Target: DUF2384 domain-containing protein, from Gammaproteobacteria (the sequence may be one domain of it).

Target sequence: MNYAHTVAKPDPADVLGKSTLNAGRHLGLSAEQVGEIIGRGRTSITRNGIDPTSKAGDLAMLLVRLYRSVHTLMGGDDANIRHFMTTNNRGTQGRPIDQIFRVDGLVRVVSYLDAMRGRA

Starting design, a nanobody numbered sequentially along its chain: QVQLVESGGGPVEAGGSLRLSCAASGRTSSIDAMAWFRQAPGKEREFLSVLRAAIGVTSIADSVKGRFTMSRDPAKITVYLQMNGLKPEDTAVYYCAAKTFLSFGASTNPEAYSDWGQGTQVTVSS

A model of the two together, with the target as the first chain:
Amino acid sequence: MNYAHTVAKPDPADVLGKSTLNAGRHLGLSAEQVGEIIGRGRTSITRNGIDPTSKAGDLAMLLVRLYRSVHTLMGGDDANIRHFMTTNNRGTQGRPIDQIFRVDGLVRVVSYLDAMRGRA
Amino acid sequence: QVQLVESGGGPVEAGGSLRLSCAASGRTSSIDAMAWFRQAPGKEREFLSVLRAAIGVTSIADSVKGRFTMSRDPAKITVYLQMNGLKPEDTAVYYCAAKTFLSFGASTNPEAYSDWGQGTQVTVSS
């Protein structure tokens, strides 16, 4: 600790780990499924967090972005969010819940949501 | 397209401080991360720090930890690099960079970043 009068900053890896697990929960994913998507074990995430500069960190940020995008579009209703995740979507060419377990599918779903948010 | 404009560079005496700013404009909603790099004469670009925009966390390179701090203006898309205890070895062109969620690669790798500012010169005299 290298300060006298400042508030301790949260560990970035812990913040990302908690944010990612929270996003997964609201999307209808178990902690184990979140781990599969980002390439980390559930226990490793809870114990060590996720390093924001790592490859797993990039995948975690995509999942967090997915959740925030769908939350904005669906008015924050978990039932509507989970419906989106489990329903075949013509724009993503499949069910988001299935697609996000491959990197290309995760990117496709996030890109679709970004496009929907950017359209006026 | 994201446009990045750095400012705040210039000459400074050893032991001094500078605060660099980077203002982002354009399609800023696509930004996943903003980072600071520097390039000293004859050297490759060196990662200094990164901020993950959606969750507001920052990471700092070990080589400058304790001396440099990255922060963000919560009211606008502007990031800062506060540089304290400057040494002649810190003389370099300092670059701001941004990457989108579509740009995969380690945040420490310049190739992961899709948009770059023109750079601002920092010159530390002894």

Every structure and every verdict on binding here is computed, with the verdicts coming from a predicted interface score; nothing has been measured.

## R52F

What happens when R52, in the binder's CDR2, becomes phenylalanine? In the starting design its side chain forms a salt bridge with the target's D58, hydrogen-bonds to the backbone of the target's P52, and lies against the target's M61.

Prediction: The mutant is superior by the score, and F52 is carried forward. The new ring rests on the target's P52 and M61, while both polar links of the arginine are gone. Nearby, the binder's I55 trades M61 for V15, V57 loses its contact with P52, and D32 no longer sits close to D58. A likely reason is that a nonpolar ring suits the proline and methionine well enough to outweigh the lost salt bridge.

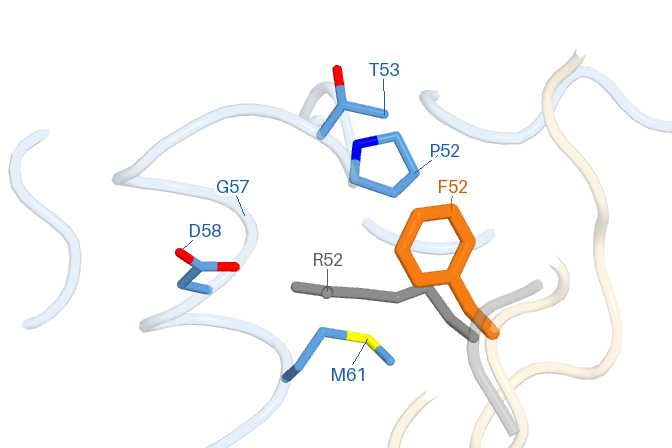
R52F in close-up, with the old side chain gray, the new one orange, and the target's P52, T53, G57, D58 and M61 blue. In every panel, a dashed line is a polar contact in that particular model; the description keeps to bonds found in a majority of the models.

## F101Y

Does a hydroxyl group help at F101, in CDR3? The phenylalanine is set among the target's L62, R65, V110, S111 and D114, a patch that mixes greasy and charged side chains.

Prediction: Predicted binding is essentially unchanged, so the best design so far keeps F101. Y101 stays against L62, R65, V110 and D114 and adds a hydrogen bond to D114. The aromatic ring is kept, which probably explains why the swap is tolerated; the extra hydrogen bond brings no visible gain.

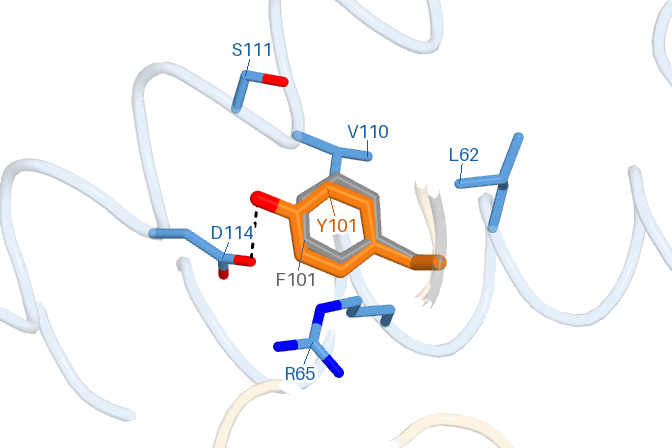
F101Y in close-up, with the target's L62, R65, V110, S111 and D114.

## F101H

And if the same F101 becomes histidine, a smaller and more polar ring, facing the same five target residues?

Prediction: This mutant is much less likely to bind, by the model, and F101 stays. The model can't place the mutant dependably against the target, so there are no new contacts to read. The likely problem is that histidine offers less nonpolar surface to L62 and V110 than phenylalanine or tyrosine does.

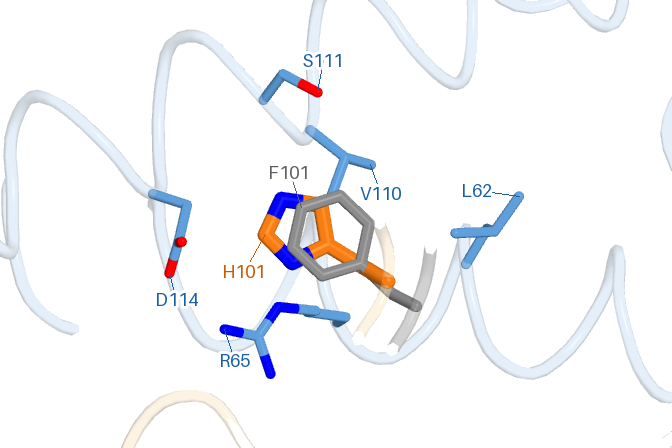
F101H in close-up, with the target's L62, R65, V110, S111 and D114.

## I55R

Can I55, in CDR2, give way to a long, positively charged side chain? The isoleucine nestles against the target's V15 and L16, both nonpolar.

Prediction: The predicted effect is strongly negative, and I55 is retained. No reliable placement of the mutant emerges. Arginine's charge finds no partner in V15 or L16, so the swap probably gives up a greasy contact without a polar one to replace it.

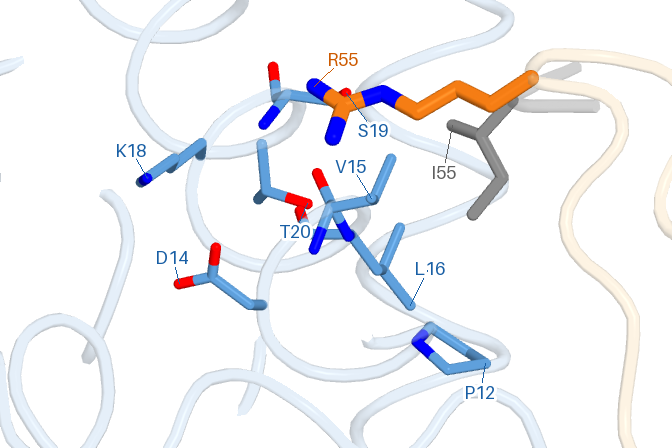
I55R laid onto the earlier design's pose, with the target's P12, D14, V15, L16, K18, S19 and T20.

## K99N

How much does the charge on K99 matter? This CDR3 lysine sits near the target's acidic D58; in the best design so far the two have only a light contact. Asparagine is shorter and neutral.

Prediction: Far inferior by the score, so K99 remains. The model again fails to settle on a trustworthy pose. Losing a positive charge beside an acid is a plausible cause, although so light a contact doesn't fully account for so large a drop.

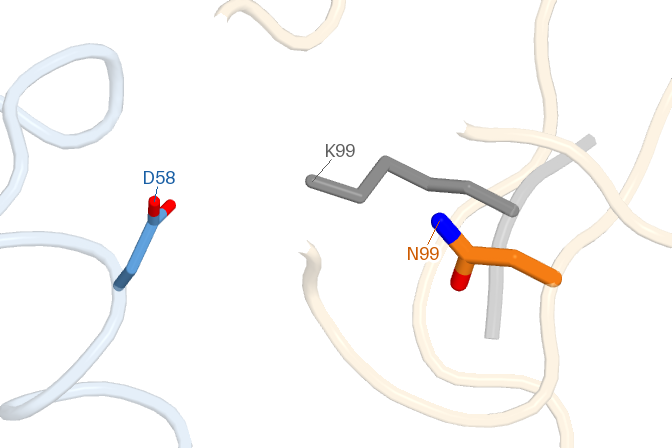
K99N in close-up, with the target's D58.

## D32N

What if D32, in CDR1, loses its negative charge but keeps nearly the same size? The aspartate only grazes the target's M61, in a region that also holds the acidic D58.

Prediction: Predicted binding is much stronger, and N32 joins F52 in the best design so far. N32 now lies against M61. Elsewhere, the binder's F104 gains contact with D58, the backbone of G105 hydrogen-bonds to D58, and S107 pairs backbone to backbone with the target's T53; F101 loses S111. Removing a negative charge from the neighborhood of D58 probably eases repulsion there.

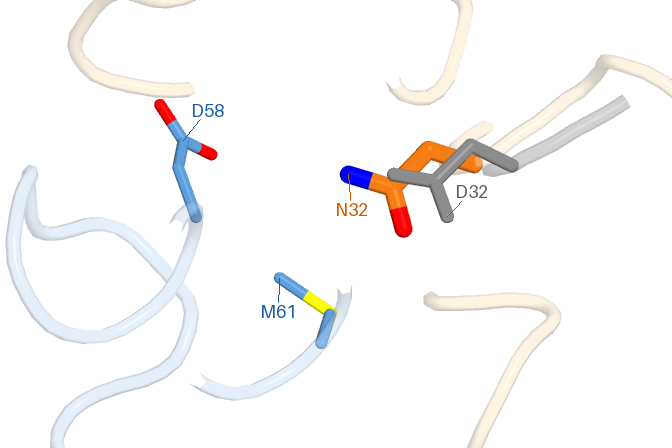
D32N in close-up, with the target's D58 and M61.

## F52Y

Would F52, itself a product of an earlier swap, do better with a hydroxyl group? Its ring lies over the target's P52, T53 and M61.

Prediction: The mutant is inferior by the score, and F52 stays. Y52 still touches P52 and M61 but no longer T53. In CDR3, S107 loses its contacts with T53, including the backbone pairing, and F104 loses V107. A likely reason is that the added polar group gains no partner on this mostly nonpolar surface.

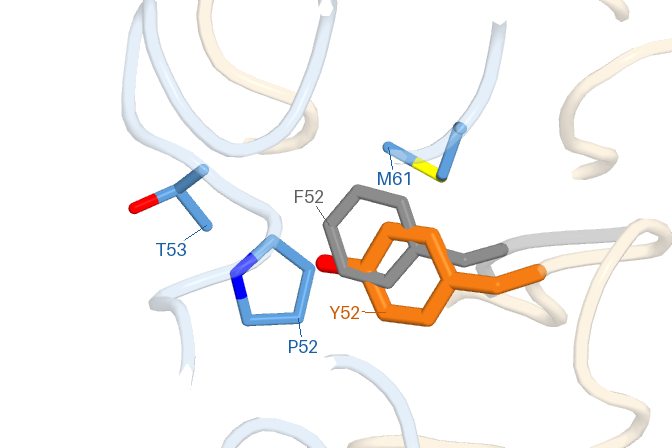
F52Y in close-up, with the target's P52, T53 and M61.

## N32L

Since N32 rests on the target's M61, could a greasy leucine of similar size serve there too?

Prediction: By the model, this mutant is far less likely to bind, and N32 is kept. No convincing pose is found. Leucine should be compatible with methionine, so the single contact doesn't explain the result; perhaps the site needs a polar side chain.

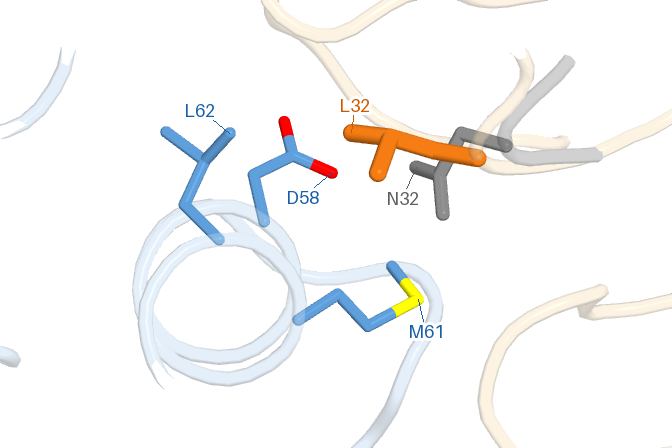
N32L in close-up, with the target's D58, M61 and L62.

## S29I

S29, in CDR1, holds the target's R65 through a backbone hydrogen bond, not through its side chain. Does it matter, then, if the side chain becomes a bulkier, nonpolar isoleucine?

Prediction: Predicted binding is reduced, and S29 stays. The backbone hydrogen bond to R65 survives, but the distant backbone pairing between the binder's S107 and the target's T53 disappears. The contacts give no clear reason; placing a greasy side chain near a charged arginine may be part of it.

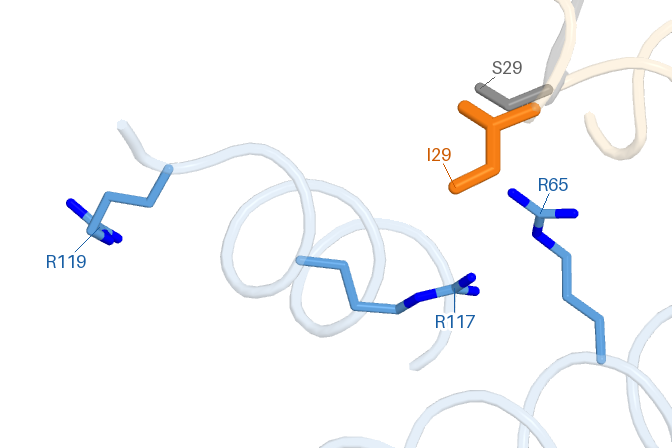
S29I in close-up, with the target's R65, R117 and R119.

## F101D

F101 now lies against the target's M61, L62 and R65. Could an aspartate use the positive charge of R65 instead?

Prediction: The predicted effect is strongly negative, so F101 remains. D101 does form a salt bridge with R65, yet it also sits close to the target's D114, which carries the same charge, and N32 loses its contact with M61. The one salt bridge probably can't repay the lost aromatic surface and the repulsion from D114.

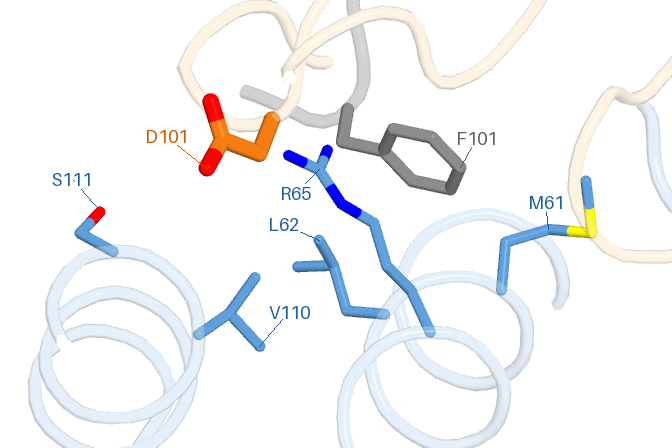
F101D in close-up, with the target's M61, L62, R65, V110 and S111.

## V57L

What does one more carbon do at V57, in CDR2? The valine touches the target's P12 and V15.

Prediction: The mutant is superior by the score, and L57 is carried forward with F52 and N32. L57 keeps P12 and V15 and reaches P10 as well, while the neighboring I55 gains contact with P12. The larger nonpolar side chain likely covers more of this greasy patch.

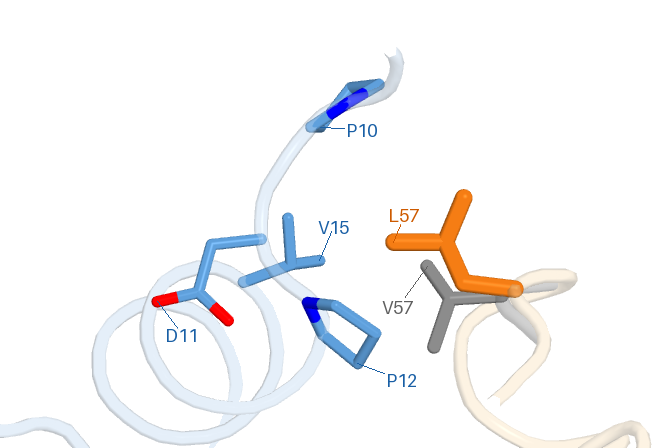
V57L in close-up, with the target's P10, D11, P12 and V15.

## F101W

Is there room for the largest aromatic side chain at F101, which here contacts the target's L62 and R65?

Prediction: Predicted binding is about the same, and the best design so far is left as it was. W101 spreads over L62, R65, V110, S111 and D114 and hydrogen-bonds to D114, while the binder's L102 loses V107. As with tyrosine, a big aromatic ring seems to be accepted, but the added contacts don't turn into a better score.

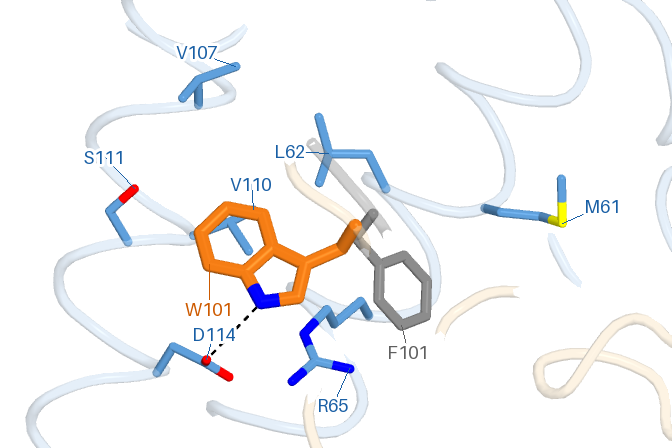
F101W in close-up, with the target's M61, L62, R65, V107, V110, S111 and D114.

## A54P

Can CDR2 take a proline at A54, which touches the target's M61 and whose backbone hydrogen-bonds to the target's R68?

Prediction: Predicted binding is weaker, so A54 stays. P54 shows the same two contacts, so they don't explain the loss. Proline's rigidity may suit this loop poorly, but that is only a guess.

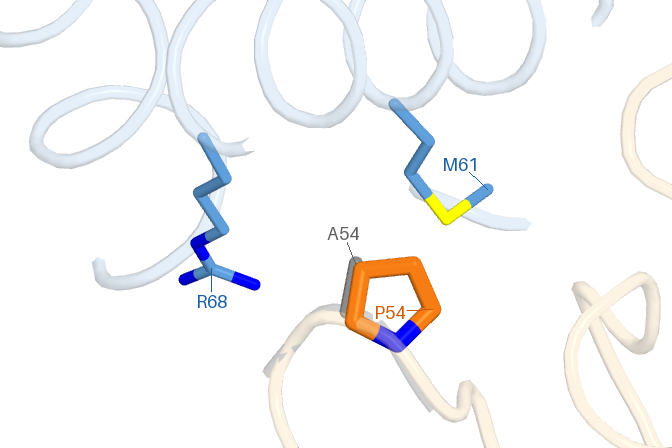
A54P in close-up, with the target's M61 and R68.

## F52Y, now beside L57

Does tyrosine fare differently at F52 now that L57 is in place? The phenylalanine still covers the target's P52, T53 and M61.

Prediction: It is less likely to bind than the best design so far, by the model, and F52 stays again. Y52 keeps P52 and M61 but loses T53, and the backbone pairing of S107 with T53 is lost too. The added polarity again seems a poor match for this surface.

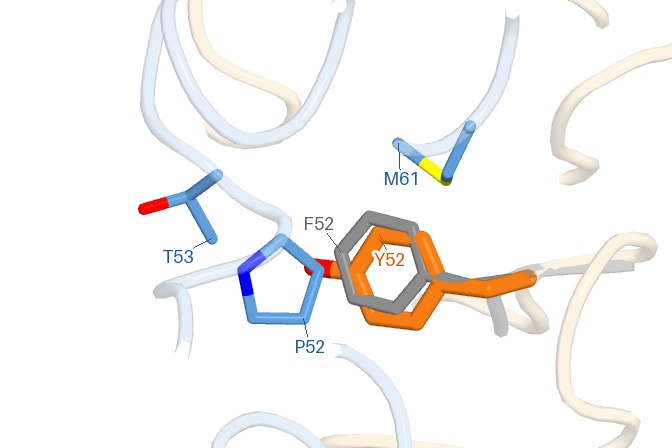
F52Y in close-up beside L57, with the target's P52, T53 and M61.

## K99Y

K99 now forms a full salt bridge with the target's D58. Can a large, neutral aromatic side chain stand in for it?

Prediction: The score puts this mutant far below the best design so far, and K99 is kept. The model offers no pose worth trusting. Tyrosine has bulk but no positive charge to pair with D58, which is the likely weakness, as it was with asparagine.

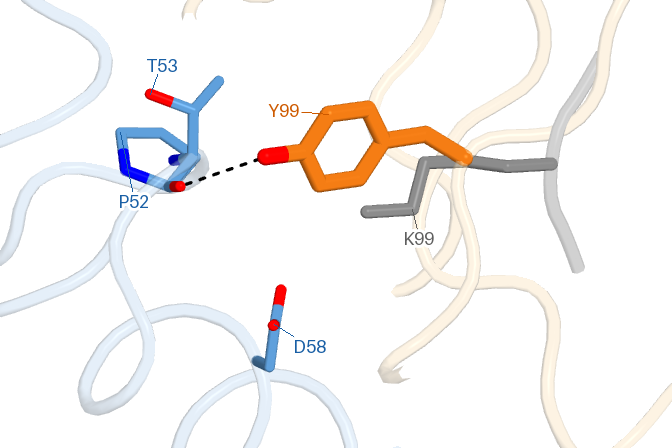
K99Y in close-up, with the target's P52, T53 and D58.

## S30K

What does a long, positive side chain do at S30, a CDR1 residue at the margin that only brushes the target's R65?

Prediction: The predicted effect is close to nil, and S30 stays. K30 makes slight contact with R65, D114, R119 and A120. An acid and two bases lie within reach, so attraction and repulsion may roughly cancel.

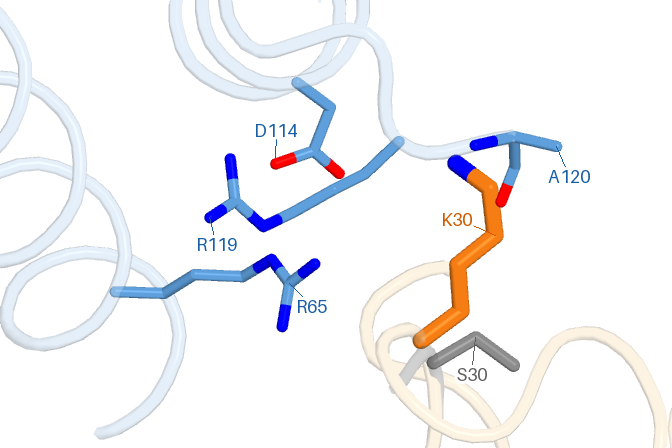
S30K in close-up, with the target's R65, D114, R119 and A120.

## A106K

And a lysine at A106, in CDR3, where the alanine has only a faint contact with the target's T53?

Prediction: Predicted binding is improved, and K106 is carried forward. The contact with T53 is as faint as before, so the modelled interface doesn't show where the gain comes from.

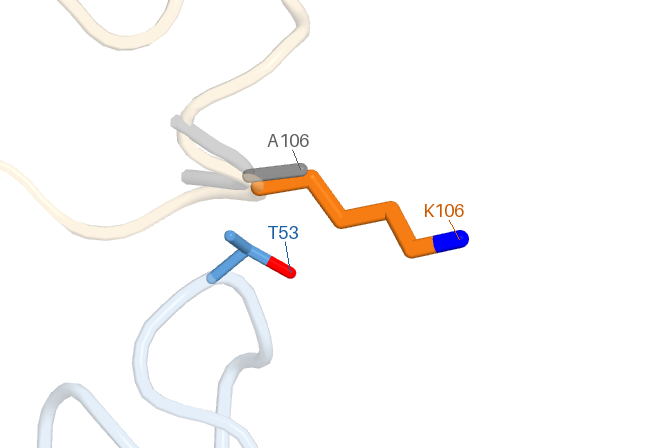
A106K in close-up, with the target's T53.

## The design that results

The overall best design is the starting nanobody with R52F/D32N/V57L/A106K, and its predicted binding is far stronger than that of the start.

Final sequence: QVQLVESGGGPVEAGGSLRLSCAASGRTSSINAMAWFRQAPGKEREFLSVLFAAIGLTSIADSVKGRFTMSRDPAKITVYLQMNGLKPEDTAVYYCAAKTFLSFGKSTNPEAYSDWGQGTQVTVSS

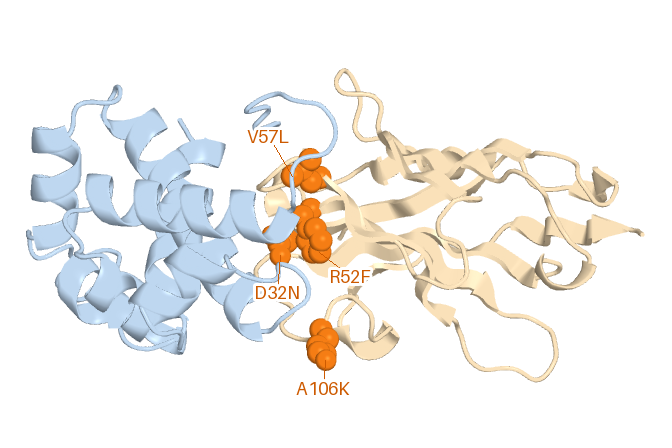
The whole final complex, with the target pale blue, the binder pale orange, and the side chains that differ from the start as orange spheres.

## What this target wants from a binder

The predictions favor a mostly nonpolar CDR2. Position 52 does best with phenylalanine over the target's P52, T53 and M61; arginine and tyrosine both score lower. Position 57 gains from leucine against P10, P12 and V15, and position 55 should stay greasy, since arginine fails there. Proline is best avoided at 54.

In CDR3, position 101 calls for a large aromatic side chain: phenylalanine, tyrosine and tryptophan score alike, while histidine and aspartate fall far behind. Position 99 favors lysine, whose positive charge can pair with D58; neither neutral replacement holds up.

In CDR1, position 32 favors asparagine, neutral but polar, over both aspartate and leucine. Serine is preferred to isoleucine at 29, and position 30 appears indifferent to lysine. Lysine at 106 helps for reasons the contacts leave open.

Above all, the predictions advise against negative charge near D58 or D114, and against giving up nonpolar surface for a polar group just because it can form one new bond.